The target is primosomal replication protein N from Sphaerotilaceae: MNRVLLTAQLLERAVMRYTPAGLPALDVRLAHASQVEHAGQARQVSMEIHATAIGDVALELGRLAVGTTAEFTGFLGKQRHGKGVMLHISAFVSSPQSPELN

The starting antibody Fv, numbered sequentially along each chain (H: marks heavy, L: light, and target residues have no prefix): VH: EVQLLESGGGLVQPGGSLRLSCAASGFTFSSHAMSWVRQAPGKGLEWVSSIEEDGDDKYYADSVKGRFTISRDNSKNTLYLQMNSLRAEDTAVYYCARLAVLEEGGYPVMDVWGQGTTVTVSS VL: QAVLTQPASLSASPGASASLTCTLRSGLNVGKYNIYWYQQKPGSPPQYLLRYKSDSSKQQGSGVPSRFSGSKDASANAGILLISGLQSEDEADYYCMINLLDSHVFGGGTKLTVL

Backbone model:
């Protein structure tokens, strides 16, 4: 099982690219901040993560305004170039009505 | 005029090697992913390999993985296919094709094909 | 099981219509894929005809007559190339193709004969 649910803000979006298999692909940088329960205690979590989308989701992500917060579903995998890990986005739902967490 | 011209085909024995070239003209070669597609005599089309614009990502059909290497030299507007450990089933006409996005926000398509070069692998 | 299955041959009369099918194997949903169609005449390379994903996402190749059109039959899990008003020059081999994550996949092709 490799499934990630992440609420995050779109910080940056690269130019749309196309894979050699003929699919649209889009690389983005996301920001996450939340409070989670860890070991029975509240813990603040704040991070930026690289993510990518392929196919129709890439085209949809290309229309999402920078600065918008959305709920991303995906999986963790290796970066396209380099040795790090990134989020591979399979779907997202934006929440334009809700302001940020206070 | 957008043109693609393949070369380097010929007769080779099983286990041998060939290098195919595809010369591109009439467009900005470095802005397009490229593909090799083959067609055995009397048979259908089979995708072989594709390479992205700057050569970083390369994909291969399972039937050729480990034997064929796709590459490009953007300074010479040329696509290559190095074929090693050739087998009788590699006998085909080999086409190169350009991937292009023909409409804004659209999907790439193999819009321009060369005339092909023939590879025959026979004892 | 082949990823894409096309009938090997089809015949139709001049002026009639031909409906060429491209069936995806079980486990793939035709609704999720762009179906690309290519025409190939003897001794020539393939030529791009059209792409169809939905009525709102489709593209006709340059110079391809409007009598060529794409559609899908969801119950058959198939893409369809419709050629209406058949002309003798439509006699050719026709290939469908889809893009997977790491590959392009062609069907086996259909030889259309116009009699």
């Amino acid at each position: 099982m490799n499934r990630v649910l992440l609420t995050a803000q779109l910080l940056e979006r690269a130019v749309m690219r196309y894979t050699p298999a003929g699919l649209p692909a889009l690389d983005v940088r996301l920001a996450h901040a939340s409070q989670v329960e860890h070991a029975g205690q509240a813990r603040q979590v704040s991070m930026e993560i690289h993510a990518t989308a392929i196919g129709d989701v890439a085209l949809e992500l290309g229309r999402l305004a920078v600065g918008t917060t959305a709920e991303f579903t995906g999986f963790l995998g290796k970066q396209r170039h380099g040795k790090g890990v990134m989020l591979h986005i399979s779907a997202f739902v934006s929440s334009p009505q809700s302001p940020e967490l206070n | 005029e957008v043109q693609l011209l393949e070369s380097g085909g010929g007769l080779v024995q099983p286990g041998g090697s060939l290098r195919l070239s595809c010369a591109a003209s009439g467009f900005t070669f470095s802005s397009h992913a490229m593909s090799w597609v083959r067609q055995a005599p009397g048979k259908g089309l089979e995708w072989v390999s594709s390479i992205e614009e700057d050569g970083d990502d390369k994909y291969y059909a399972d039937s050729v993985k480990g034997r064929f290497t796709i590459s490009r030299d953007n300074s010479k507007n040329t696509l290559y296919l190095q074929m090693n450990s050739l087998r009788a089933e590699d006998t085909a006409v080999y086409y190169c094709a350009r991937l292009a996005v023909l409409e804004e926000g659209g999907y790439p398509v193999m819009d321009v094909w060369g005339q092909g070069t023939t590879v025959t692998v026979s004892s | 099981q082949a990823v894409l299955t096309q009938p090997a041959s089809l015949s139709a009369s001049p002026g009639a219509s031909a409906s060429l099918t491209c069936t995806l194997r079980s486990g793939l949903n035709v609704g999720k894929y762009n179906i690309y169609w290519y025409q190939q005449k003897p001794g020539s390379p393939p030529q791009y005809l059209l792409r169809y994903k939905s009525d709102s996402s489709k593209q006709q190749g340059s110079g391809v007559p409007s009598r060529f059109s794409g559609s899908k039959d969801a119950s058959a899990n198939a893409g369809i190339l419709l050629i209406s008003g058949l002309q003798s020059e439509d006699e050719a081999d026709y290939y469908c193709m889809i893009n997977l994550l790491d590959s392009h996949v062609f069907g086996g092709g259909t030889k259309l004969t116009v009699l």

Every structure and binding outcome here comes from prediction rather than measurement.

With aspartate in place of L:Leu101, is the candidate predicted to be a stronger binder than the starting design, or a weaker one?

A much weaker one. This CDR-L3 leucine lightly touches the target's Ala21, Leu23 and Ile54, and with aspartate the antibody cannot be placed reliably. A charge probably sits poorly beside that nonpolar patch.

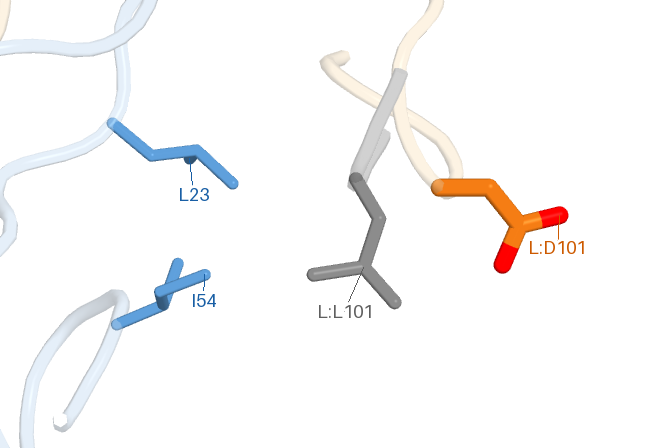
Aspartate (orange) in place of L:Leu101 (gray), overlaid on the earlier pose, with target Leu23 and Ile54 (blue). These views use one predicted model apiece and draw its polar contacts as dashes; the text follows the consensus of the predictions, so the two can differ.

Is leucine in place of H:Pro108 expected to increase affinity?

No; a large decrease is expected. The CDR-H3 proline rests against Tyr18 and Gly22, whereas the leucine candidate has no dependable binding mode. Proline's compact ring may both fit this spot and hold the loop in shape.

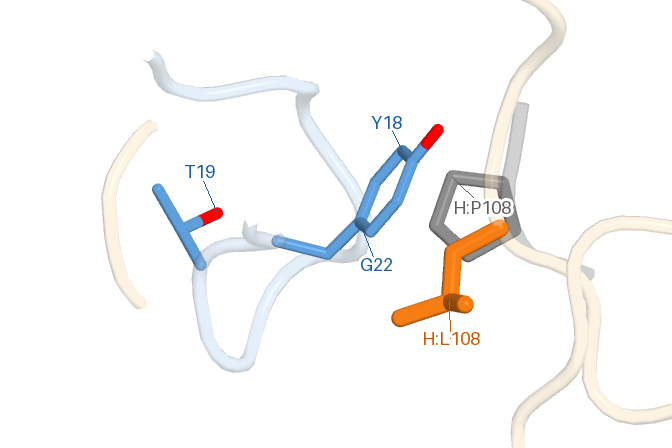
Leucine in place of H:Pro108, with target Tyr18, Thr19 and Gly22.

Does glutamate in place of L:Leu101 raise, lower or preserve predicted binding?

It lowers it sharply. Leucine's light contacts with Ala21, Leu23 and Ile54 give way to an uncertain complex. Glutamate reaches farther than aspartate yet also fares badly, suggesting that extra length cannot make an acid suit this patch.

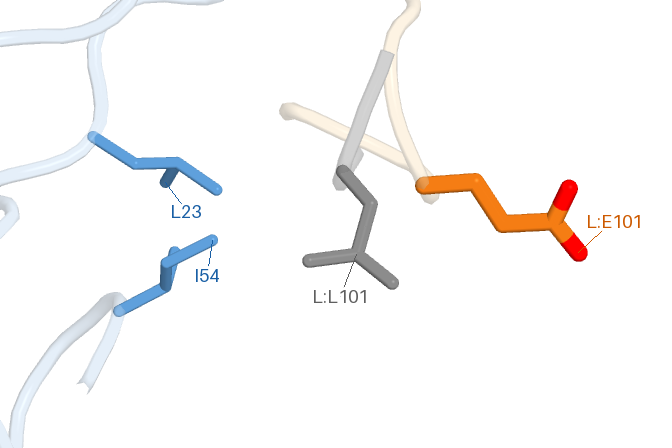
Glutamate in place of L:Leu101, overlaid on the earlier pose, with target Leu23 and Ile54.

How does modelled binding with tyrosine in place of H:Val101 compare with the running best?

It is far weaker. Valine, in CDR-H3, lies against the target's Tyr18. Tyrosine could in principle stack there, but no convincing arrangement emerges, perhaps because its ring needs too much room.

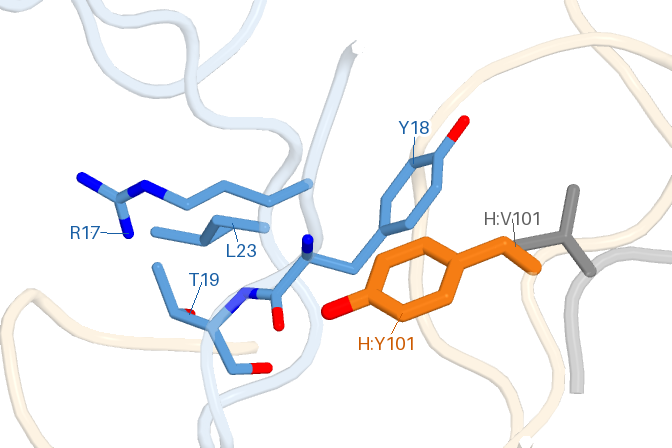
Tyrosine in place of H:Val101, overlaid on the earlier pose, with target Arg17, Tyr18, Thr19 and Leu23.

Does glutamate in place of H:Val101 make a stronger predicted binder, or a weaker one?

A far weaker one. A charge replaces the nonpolar side chain that meets Tyr18, and the docking becomes unreliable. Together with the tyrosine result, this suggests a preference for something small and hydrophobic.

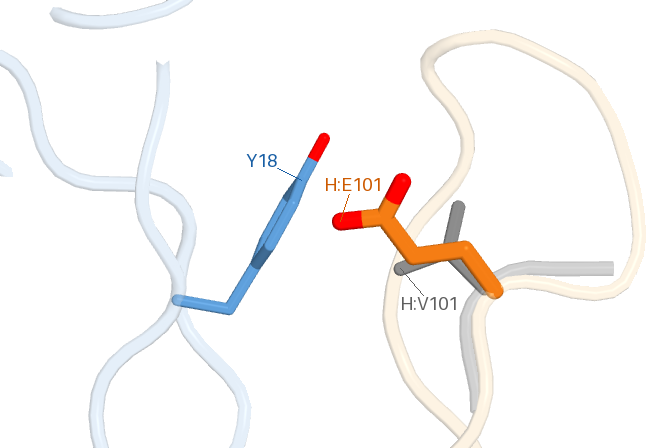
Glutamate in place of H:Val101, overlaid on the earlier pose, with target Tyr18.

Is threonine in place of H:Asp56 expected to increase affinity?

Yes, and this candidate becomes the running best. The CDR-H2 aspartate packs against His81, while threonine only grazes Arg80 and His81. Elsewhere, L:Asn99 stops packing against Ala21 and moves its hydrogen bond from the backbone of Gly22 to that of Ala21. These contacts do not clearly explain the gain.

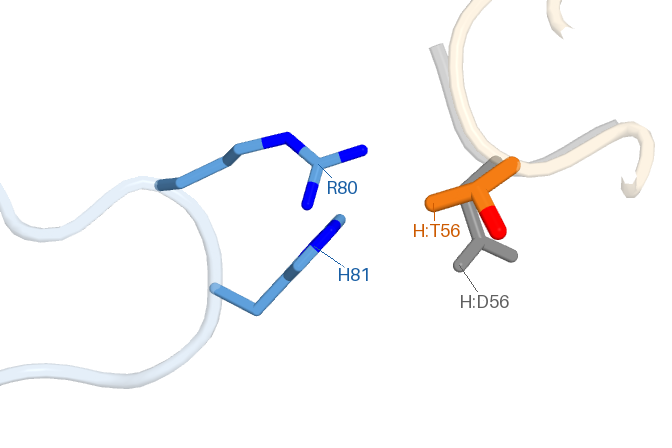
Threonine in place of H:Asp56, with target Arg80 and His81.

Does histidine in place of L:Asn99 raise, lower or preserve computed binding?

It lowers it greatly. This CDR-L3 asparagine hydrogen-bonds to the Ala21 backbone and lies against Gly22 and Leu23. Histidine leaves the complex poorly defined; its larger ring may be unable to reproduce the amide's geometry.

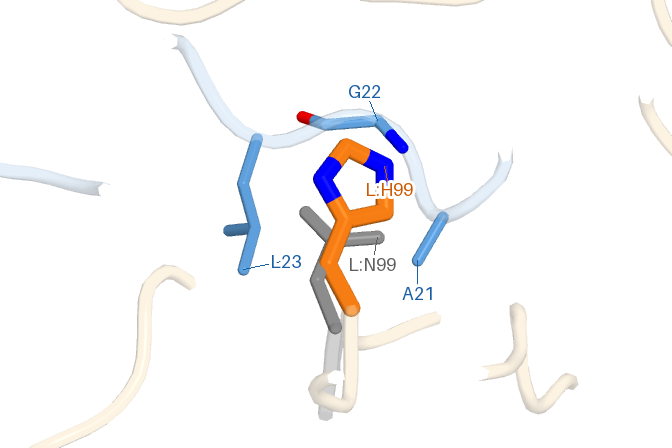
Histidine in place of L:Asn99, with target Ala21, Gly22 and Leu23.

How is the candidate with leucine in place of L:Asn99 predicted to bind?

Much more weakly than the running best, and without a trustworthy pose. Leucine is close to asparagine in size, but its side chain cannot hydrogen-bond to Ala21, so polarity probably matters here alongside fit.

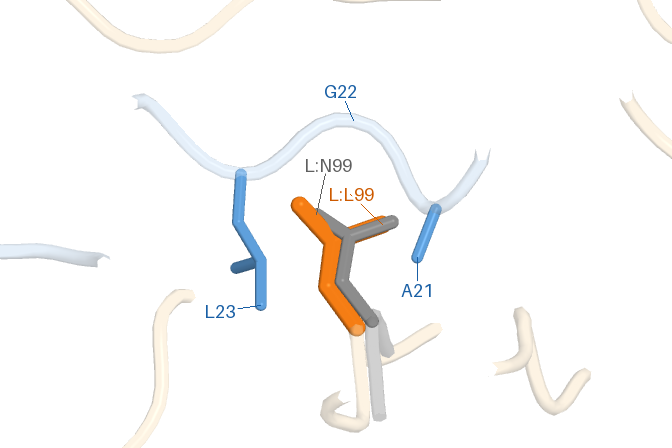
Leucine in place of L:Asn99, with target Ala21, Gly22 and Leu23.

With alanine in place of H:Tyr107, is a stronger or a weaker binder expected?

A far weaker one. The CDR-H3 tyrosine packs against Pro24 and Leu59 and hydrogen-bonds to the side chain and backbone of the target's Asp56. Alanine has neither ring nor hydroxyl, which likely explains why the antibody finds no settled position.

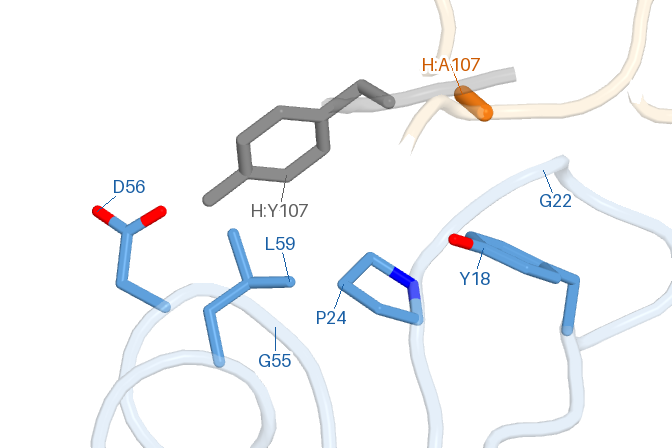
Alanine in place of H:Tyr107, with target residues including Pro24, Asp56 and Leu59.

Is leucine in place of L:Ser103 expected to increase affinity?

No; a steep drop is expected. This CDR-L3 serine only brushes Ala21, yet leucine yields no reliable complex. So faint a contact explains little, though there may be no space for a larger residue.

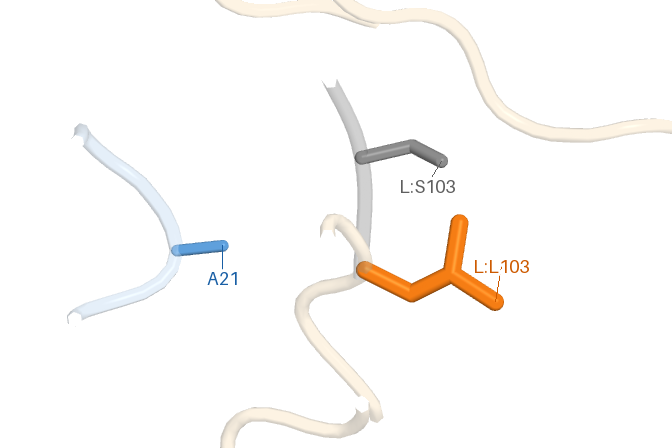
Leucine in place of L:Ser103, with target Ala21.

Does lysine in place of H:Tyr107 raise, lower or preserve modelled binding?

It lowers it severely. Lysine might seem a partner for the target's Asp56, but no credible pose supports that pairing. A flexible, charged chain apparently cannot replace a ring that meets Pro24 and Leu59 while positioning hydrogen bonds.

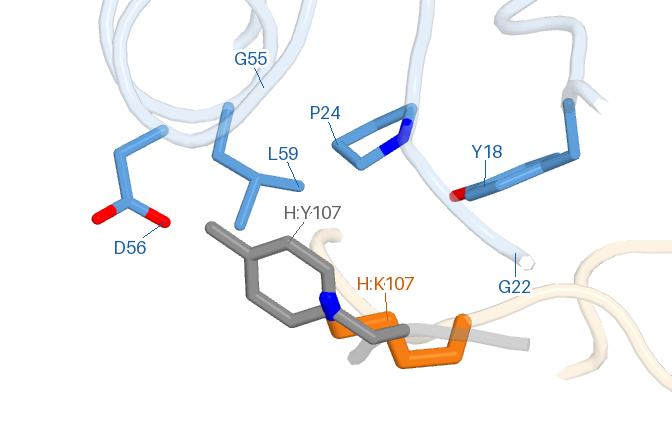
Lysine in place of H:Tyr107, with target residues including Pro24, Asp56 and Leu59.

How does predicted binding with histidine in place of H:Pro108 compare with the running best?

It is much weaker. Proline's fit against Tyr18 and Gly22 gives way to uncertain docking. Polar histidine and nonpolar leucine both fare badly, pointing to proline's size or backbone constraint.

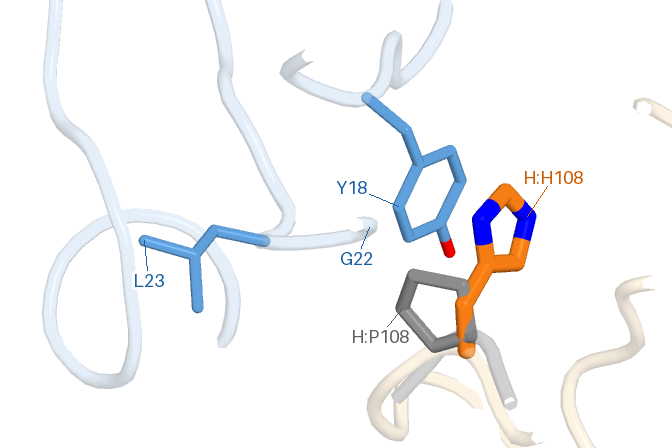
Histidine in place of H:Pro108, with target Tyr18, Gly22 and Leu23.

Does leucine in place of H:Ala33 make a stronger predicted binder, or a weaker one?

A much stronger one, and the change joins H:Thr56 in the running best. The CDR-H1 alanine makes no consistent contact, whereas leucine reaches Tyr18 and Pro20, plausibly filling a gap beside their rings. H:Tyr107 also gains packing against Leu23 and Gly55, and L:His104 gains a hydrogen bond to the Ala21 backbone, while L:Asn99 loses its packing against Gly22.

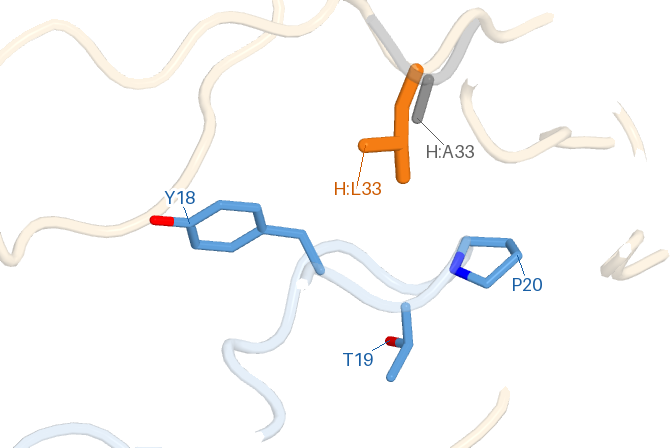
Leucine in place of H:Ala33, with target Tyr18, Thr19 and Pro20.

Is tyrosine in place of H:Thr56 expected to increase affinity?

No; a decrease is expected, so threonine stays. Tyrosine turns a glancing touch on His81 into packing, but H:Tyr107 loses its packing against Leu23 and Gly55 and its hydrogen bond to the target's Asp56 backbone. The bulkier residue may shift the antibody away from more valuable contacts.

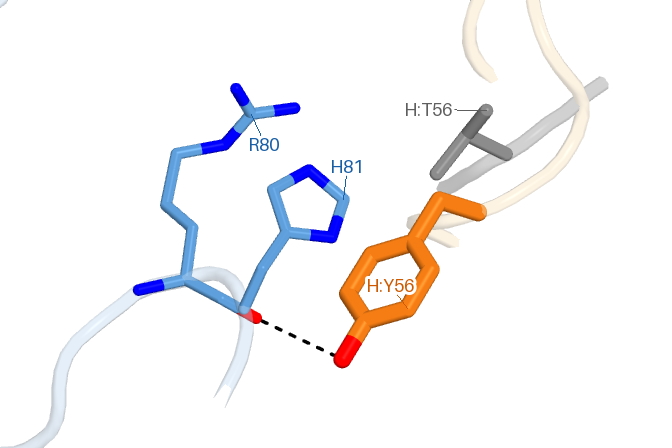
Tyrosine in place of H:Thr56, with target Arg80 and His81.

Does threonine in place of H:Leu99 raise, lower or preserve computed binding?

It lowers it. This CDR-H3 leucine just reaches Gly22, and threonine has no lasting target contact. Packing also disappears between H:Leu33 and Tyr18 and between H:Tyr107 and Leu23, suggesting that H:Leu99 supports other interface residues.

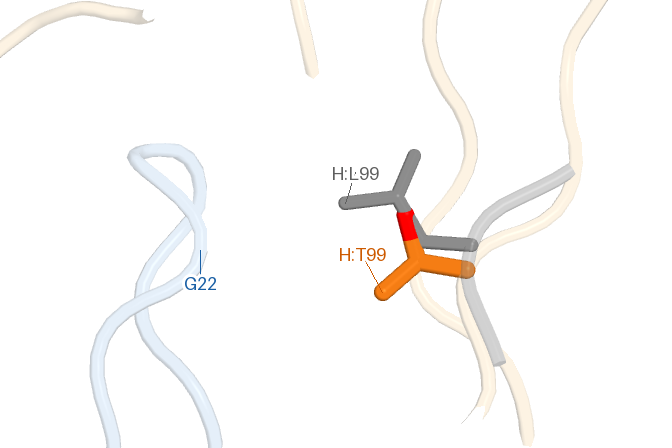
Threonine in place of H:Leu99, with target Gly22.

How is the candidate with asparagine in place of H:Glu52 predicted to bind?

More tightly than the running best, which it replaces. The CDR-H2 glutamate forms a salt bridge with Arg80; asparagine gives this up and only skims Tyr18 and Pro20, while H:Leu33 stops packing against Pro20. The contacts alone do not explain the gain, but holding a charge near those rings may cost more than the bridge returns.

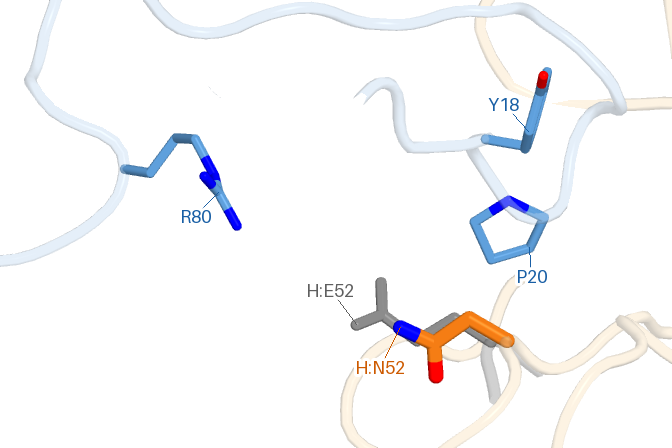
Asparagine in place of H:Glu52, with target Tyr18, Pro20 and Arg80.

With glycine in place of L:Leu101, is a stronger or a weaker binder expected?

A weaker one. Glycine keeps a faint contact with Ala21 but no longer reaches Leu23 or Ile54, and new packing of L:Lys53 against the target's Asp56 does not compensate. Leucine's light hydrophobic cover seems useful, and glycine may also loosen the loop.

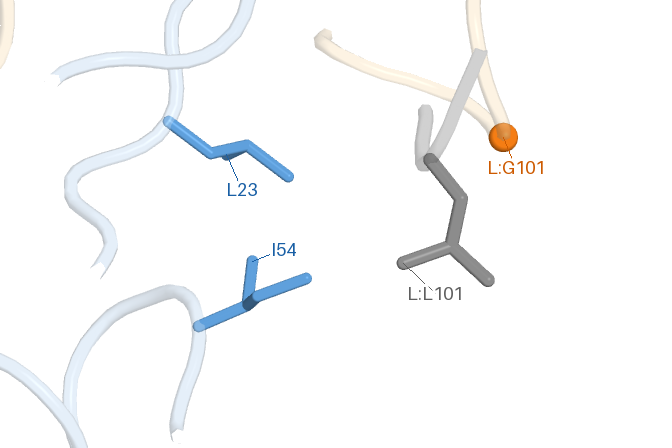
Glycine in place of L:Leu101, with target Leu23 and Ile54.

Is valine in place of H:Asn52 expected to increase affinity?

No; about the same affinity is expected, so asparagine stays. Valine packs against Pro20, which asparagine only grazes. Their similar showing suggests that being uncharged matters more here than that contact.

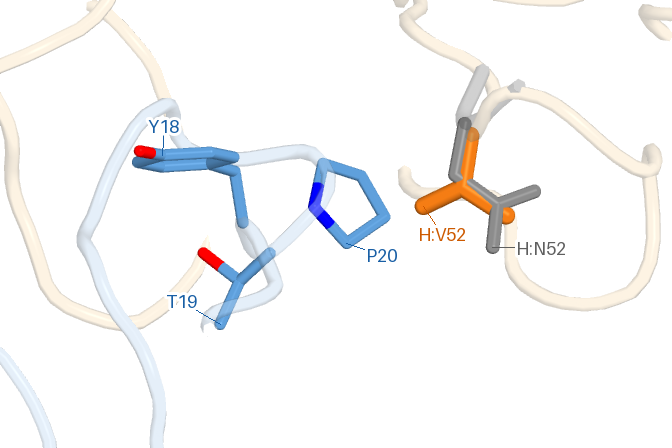
Valine in place of H:Asn52, with target Tyr18, Thr19 and Pro20.

Which design comes out best overall?

It carries leucine in place of H:Ala33, asparagine in place of H:Glu52 and threonine in place of H:Asp56, and is predicted to bind far better than the start: VH: EVQLLESGGGLVQPGGSLRLSCAASGFTFSSHLMSWVRQAPGKGLEWVSSINEDGTDKYYADSVKGRFTISRDNSKNTLYLQMNSLRAEDTAVYYCARLAVLEEGGYPVMDVWGQGTTVTVSS VL: QAVLTQPASLSASPGASASLTCTLRSGLNVGKYNIYWYQQKPGSPPQYLLRYKSDSSKQQGSGVPSRFSGSKDASANAGILLISGLQSEDEADYYCMINLLDSHVFGGGTKLTVL

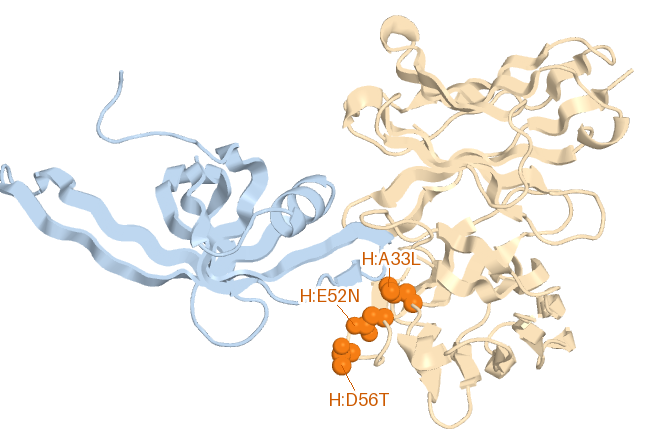
The final complex, with the target pale blue, the binder pale orange and the changed side chains as orange spheres.

What does this target want from a binder?

The predictions favor a close fit around the target's Tyr18 to Pro24. Nonpolar H:Leu33, small H:Val101 and rigid H:Pro108 meet Tyr18, while H:Asp57 and aromatic H:Tyr59 cover Pro20. Polar H:Ser50, L:Asn99 and L:His104 supply hydrogen bonds to the loop backbone at Pro20 and Ala21. Nearby, H:Tyr107 provides both ring packing and hydrogen bonds to the target's Asp56, with which L:Lys53 forms a salt bridge.

Among the lighter contacts, the predictions favor keeping H:Leu99 and L:Leu101, with an uncharged residue at H:52 and threonine at H:56. They disfavor acids at H:101 or L:101, large side chains at H:56, H:101 or L:103, and every tested replacement of H:Tyr107, H:Pro108 and L:Asn99.